# Designing a minibinder against a Hominifimenecus microfluidus protein-tyrosine-phosphatase

The binder covers a mostly helical surface of this protein-tyrosine-phosphatase, where exposed arginines lie beside leucine and methionine side chains and a neighbouring helix runs out into a loop. All structures and binding effects here are computed predictions, not experimental measurements.

Target sequence: MIDIHTHVLPGIDDGSRDLRTSMRMLMMAYKYGTRRVIATPHFRGDRYTATPDQIYRLTEQLNENIQTVGLQDLKVYPGNEILYDSRTSRYLREGRVLGLADTTYALIEFMPYVAEEEVRRAVMDIRMSGFRPVIAHVERYDQLEMDPDILYDLREQGARIQINASSLEGKVKRRILRTMKEGLIDFVASDGHGLEHRPMILGQNRRYIEKKLGTEAARDLYCCNAGEILAESPYR

Starting binder, 75 residues: MSKKLTEDEIFQEFLEELKELRKEAKETGYSEDEIKELVFELMELVSLVESIDDLEEFMKEMLKLYRERIKKRKK

At the outset, binder helix 1 runs from target L19 and R20 across to N65, T68 and V69, while helix 2 covers target R24, M27, Y30 and L71. Each variant is built on the working design, the best so far, and compared with it. Replacements are always in the binder.

## L5→K, K36→L and E50→K

This variant's predicted affinity rises above the starting design's. In helix 2, L36 gives up the lysine's hydrogen bond to target Y30 but still packs against target L71, a natural partner for leucine. Loop positions 5 and 50 have no steady target contact before or after. No single replacement can take the credit, and all three enter the working design.

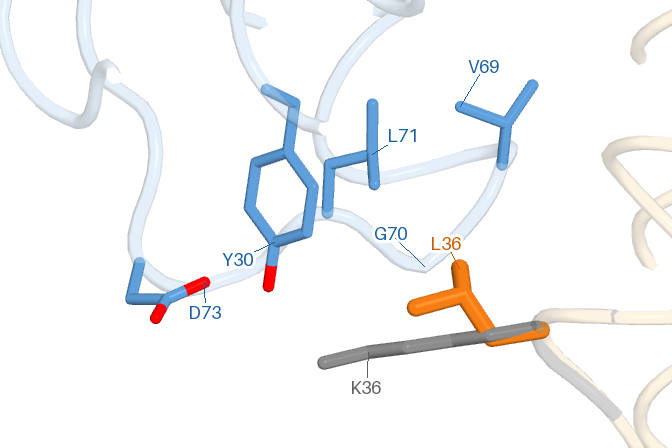
K36→L near target Y30 and L71, with the old side chain gray, the new one orange and target residues blue. These views use one predicted model apiece and draw its polar contacts as dashes; the text counts only contacts that most of the models share.

## L15→T and R22→M

The computed call for this pair is a large loss, with no reliable placement of the binder. In helix 1, L15 normally packs against target N65, while R22 lies on target V69 and hydrogen-bonds to the T68 backbone. Threonine is shorter and methionine cannot donate that bond, so either could be responsible.

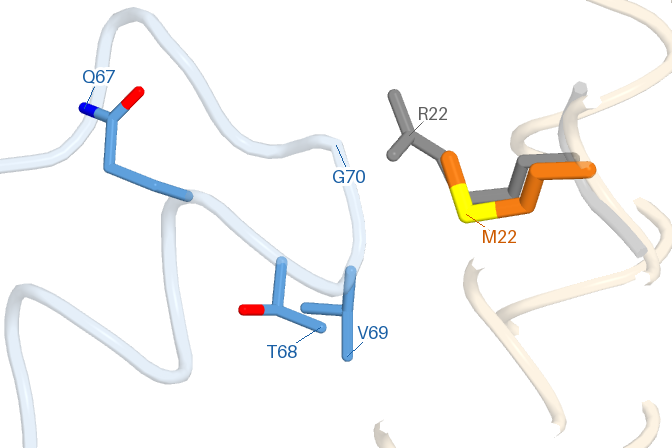
R22→M beside target T68 and V69.

## E7→G and F11→M

As modelled, these helix 1 replacements neither help nor hurt binding. Glycine loses the salt bridge to target R20, but also removes a negative charge close to target D18. M11 keeps target L19 and R20 while losing M23, and binder L15 picks up L19. These changes may offset one another, and the working design stands.

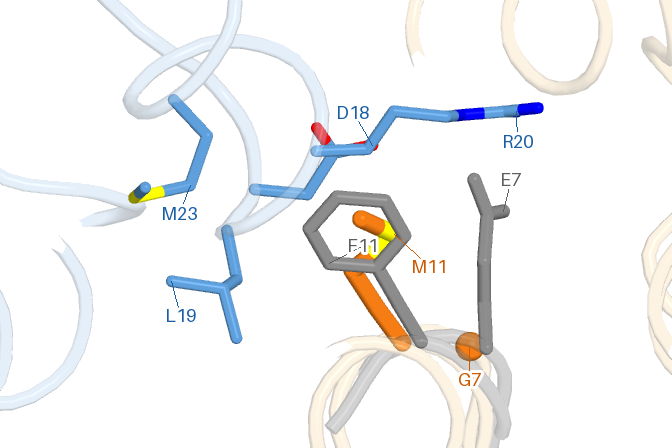
F11→M and E7→G near target D18, L19, R20 and M23.

## E7→D, F11→T and S47→M

Together these leave predicted binding about as it is, and are not adopted here. D7 keeps both the salt bridge to target R20 and the like-charge neighbour D18. T11 holds target L19 and R20 without reaching M23. In helix 2, M47 trades serine's hydrogen bond to target R24 for packing against R20 and R24. Binder L15 again gains target L19, and binder R22 adds a hydrogen bond to the target V69 backbone.

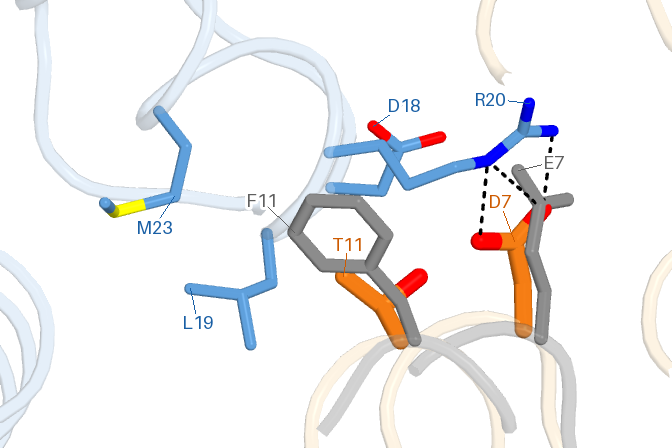
F11→T and E7→D near target D18, L19, R20 and M23.

## F11→L, E32→Q and V49→E

The predicted effect is strongly detrimental. L11 loses target M23, but so do the tolerated methionine and threonine. Position 32 has no steady contact either way, and E49 preserves the loop's backbone hydrogen bond to target R20. Binder D8 stops packing on target L19, yet these modest shifts do not explain so large a loss.

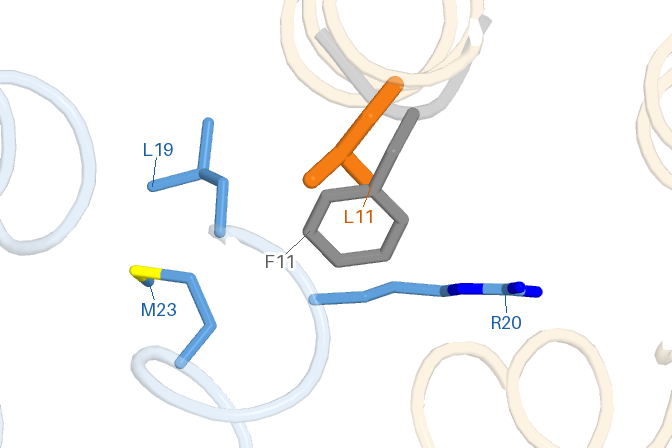
F11→L beside target L19, R20 and M23.

## E7→D, F11→T, E44→D and S47→M

This variant's affinity is predicted to climb above the working design's. It differs from the earlier neutral trio only by E44→D, so that replacement makes the difference in this setting. E44 has no steady target contact, whereas D44 forms a salt bridge with target R24; the shorter side chain probably positions its carboxylate better. T11 and M47 pack as they do in the trio, and D7 also packs against target R20. All four are carried forward.

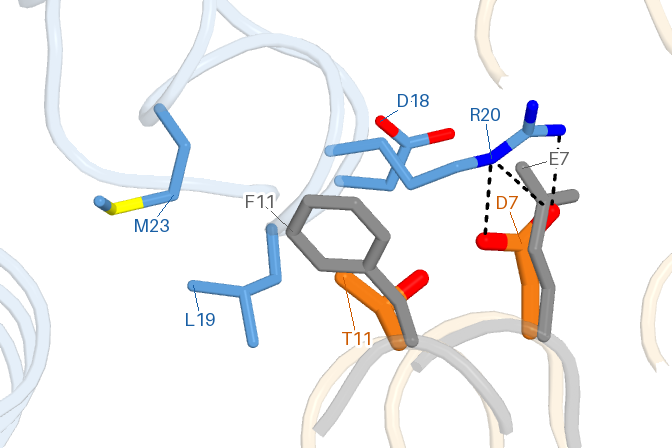
F11→T and E7→D with target D18, L19, R20 and M23.

## Q12→S, L36→S, F40→R and L55→N

The predicted verdict is a heavy loss, and no dependable complex emerges. In the working design, Q12 hydrogen-bonds to target N65, L36 packs on Y30 and L71, F40 on M27, K31 and L71, and L55 on R20. Making three hydrophobic side chains polar, including an arginine near target K31, plausibly undermines this packing.

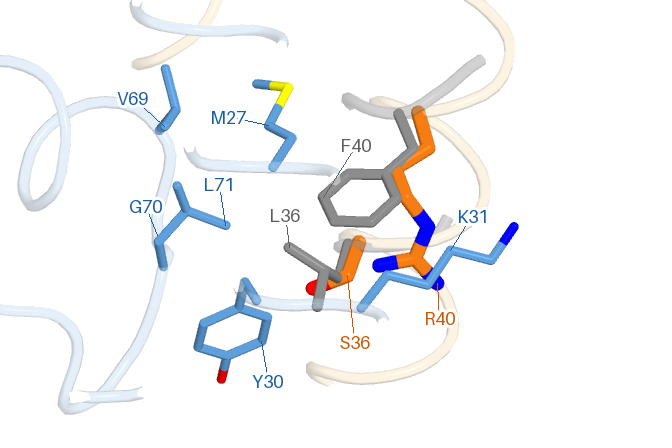
F40→R and L36→S laid onto the earlier design's pose, near target M27, Y30, K31 and L71.

## L18→Q and M43→Y

In the model this pair hurts binding badly, and the binder sits differently. Q18 hydrogen-bonds to the target G70 backbone, where leucine only grazes V69. Position 43 leaves target R20 and M27 for M23, N65 and V69, with the tyrosine hydrogen-bonding to N65. The new bonds evidently fail to compensate, and tyrosine may be too bulky for the original arrangement.

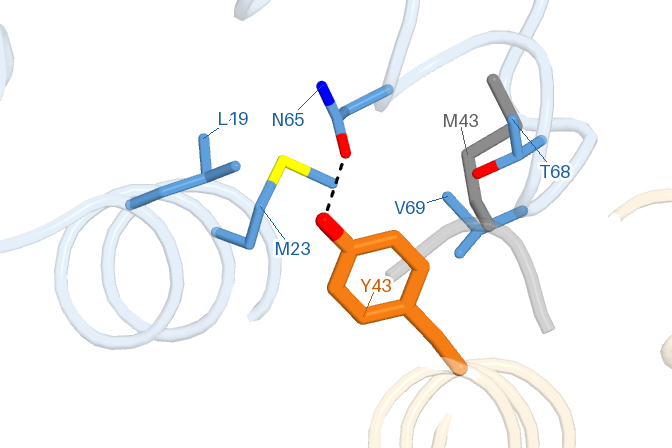
M43→Y near target M23, N65 and V69, with the old binder laid onto the new pose.

## M43→F and V46→R

These replacements weaken predicted binding. F43 packs more widely than methionine, adding target M23 and R24. However, R46 brings a positive charge close to target R20, which loses its hydrogen bonds to the binder backbone at 46 and 49 and its packing with binder L55. Repulsion is a likely cause, though the phenylalanine may contribute.

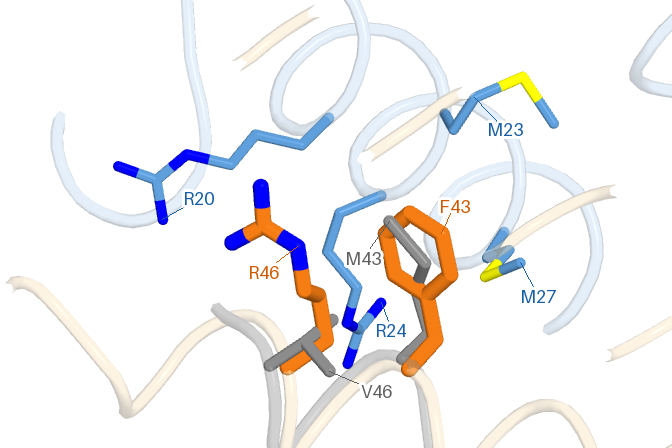
M43→F and V46→R near target R20, M23, R24 and M27.

## E16→Y and R22→V

The computed effect is sharply unfavorable. Position 16 goes from brushing target T68 to no steady contact. V22 loses arginine's hydrogen bonds to the target T68 and V69 backbone, along with its packing on V69. Binder L18 now packs there instead, but cannot supply the bonds, which probably matter more.

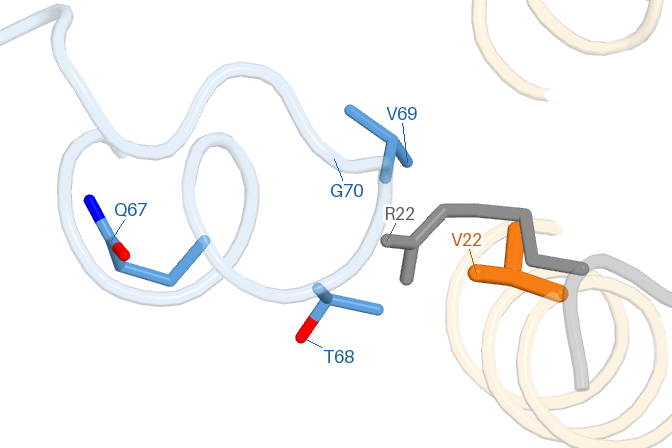
R22→V beside target T68 and V69.

## R22→Q and M47→L

This variant's predicted affinity sinks far below the working design's. Q22 keeps the hydrogen bond to target T68 and packs on V69, but loses the bond to V69. L47 still packs on target R20 and R24. Although binder F40 and M43 gain packing, the D44 salt bridge to target R24 and the V46 backbone bond to R20 disappear. Either end of the interface could account for the loss.

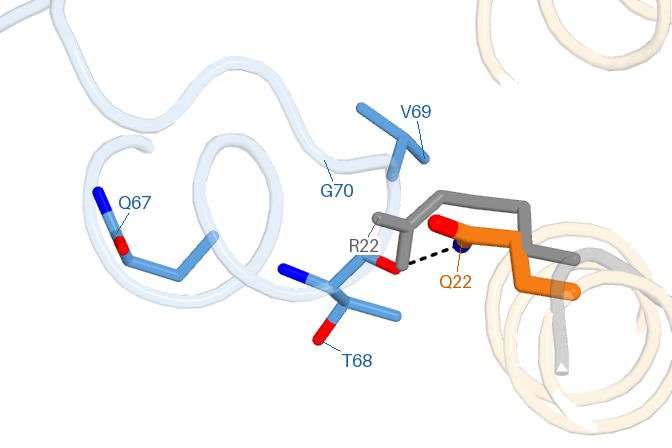
R22→Q beside target T68 and V69.

## Q12→M, R22→E and D44→H

The modelled call is a large loss, without a trustworthy pose. The replacements remove the side chains that bond to target N65, the T68 and V69 backbone, and R24, respectively. Exposed carbonyls at a helix end favor a positive hydrogen-bond donor, so glutamate seems especially ill suited to position 22.

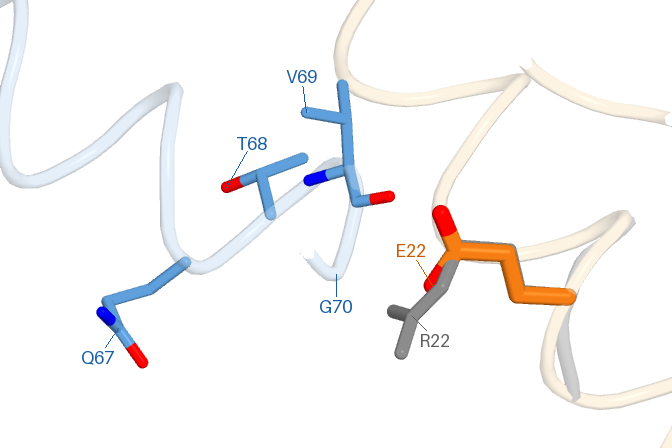
R22→E laid onto the earlier design's pose, beside target T68 and V69.

## I52→V and M59→Q

By prediction, this pair helps binding, and both replacements join the working design. Neither helix 3 position has steady target contact before or after, so the contacts do not explain the gain. An indirect effect on how the binder's helices settle is possible.

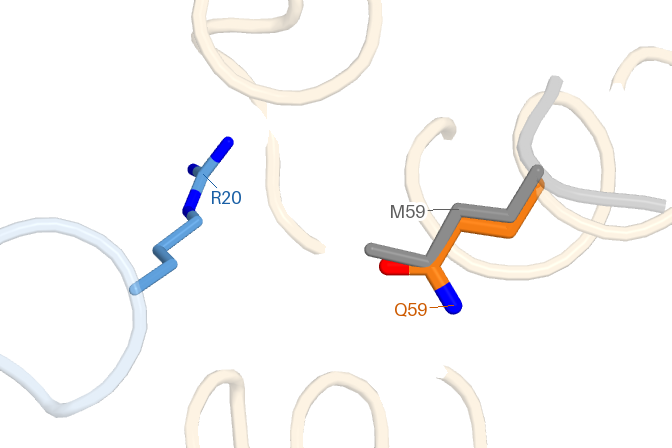
M59→Q, shown with target R20.

## L36→M and L55→D

These two weaken computed binding greatly. M36 packs on target Y30, where leucine by now only brushes that residue and its neighbours. D55 swaps packing on target R20 for a salt bridge, while binder D7 loses its own bridge and packing there. The aspartates may compete for the arginine, so the new bridge comes at the expense of established contacts.

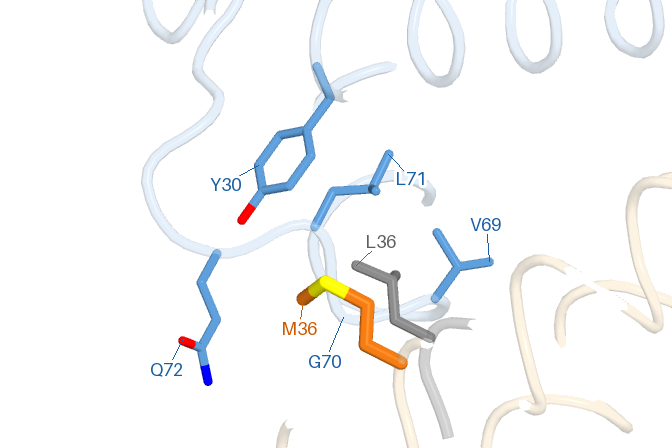
L36→M near target Y30 and L71.

## T11→W, R22→L, V39→D and F40→M

The predicted effect is severely detrimental, leaving the binder's position uncertain. Tryptophan adds bulk where T11 meets target L19 and R20, and leucine cannot make R22's hydrogen bonds. D39 introduces charge where valine lightly touches target M27 and V69, while M40 removes the ring lying on M27, K31 and L71. The blame cannot be divided.

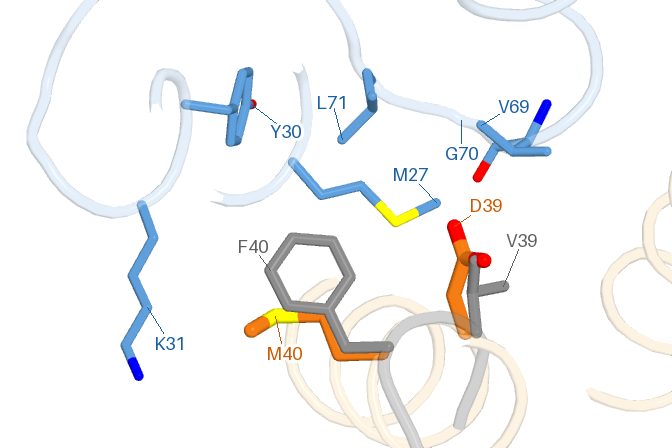
F40→M and V39→D laid onto the earlier design's pose, near target M27, K31, V69 and L71.

## E16→Q and R22→M

This variant's predicted affinity falls below the working design's. Q16 skims target T68 just as glutamate does. M22 retains packing on target V69 but loses the backbone hydrogen bonds, and binder L15 comes away from target L19. This suggests that packing alone is not enough at position 22.

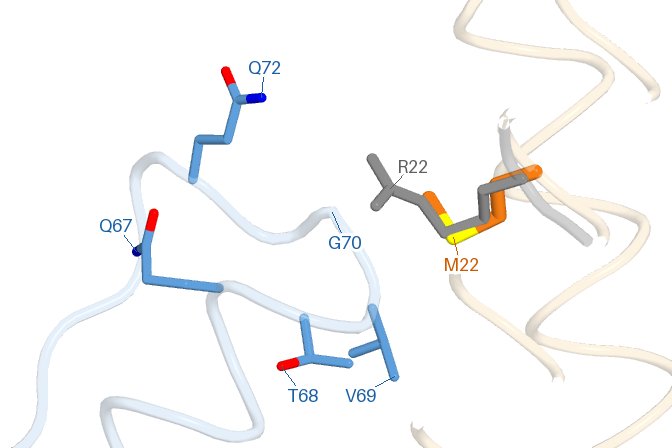
R22→M beside target T68 and V69.

## The final design

The best design carries L5→K, E7→D, F11→T, K36→L, E44→D, S47→M, E50→K, I52→V and M59→Q. Its interface is confidently modelled, and its predicted binding is far better than that of the starting design.

Final binder: MSKKKTDDEITQEFLEELKELRKEAKETGYSEDEILELVFELMDLVMLVKSVDDLEEFQKEMLKLYRERIKKRKK

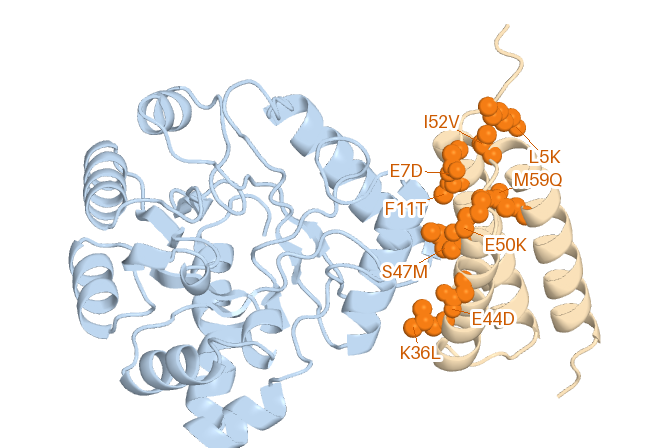
The whole final complex, with the target pale blue, the binder pale orange and side chains that differ from the start as orange spheres.

## What this target wants from a binder

The predictions favor a binder that surrounds target R20, with an acid at 7, hydrophobic packing from M47 and L55, and backbone hydrogen bonds from 46 and 49. Next door, target R24 favors aspartate over glutamate at binder position 44, the only replacement whose benefit is isolated.

Along helix 1, D8, T11, Q12 and L15 cover target L19, Q12 bonds to N65, and K19 rests on T68. Position 11 need not be aromatic. Position 22 appears to need arginine's reach and hydrogen-bond donors for the target T68 and V69 backbone: every variant replacing it fares worse, although each also changes something else. In helix 2, the models favor hydrophobic F40 and M43 over target M27, with F40 extending to K31 and L71.

The predictions argue against positive charge at 46, an acid at 55, aromatic bulk at 43 and polar replacements around 36 to 40, though all of these cautions rest on combined replacements.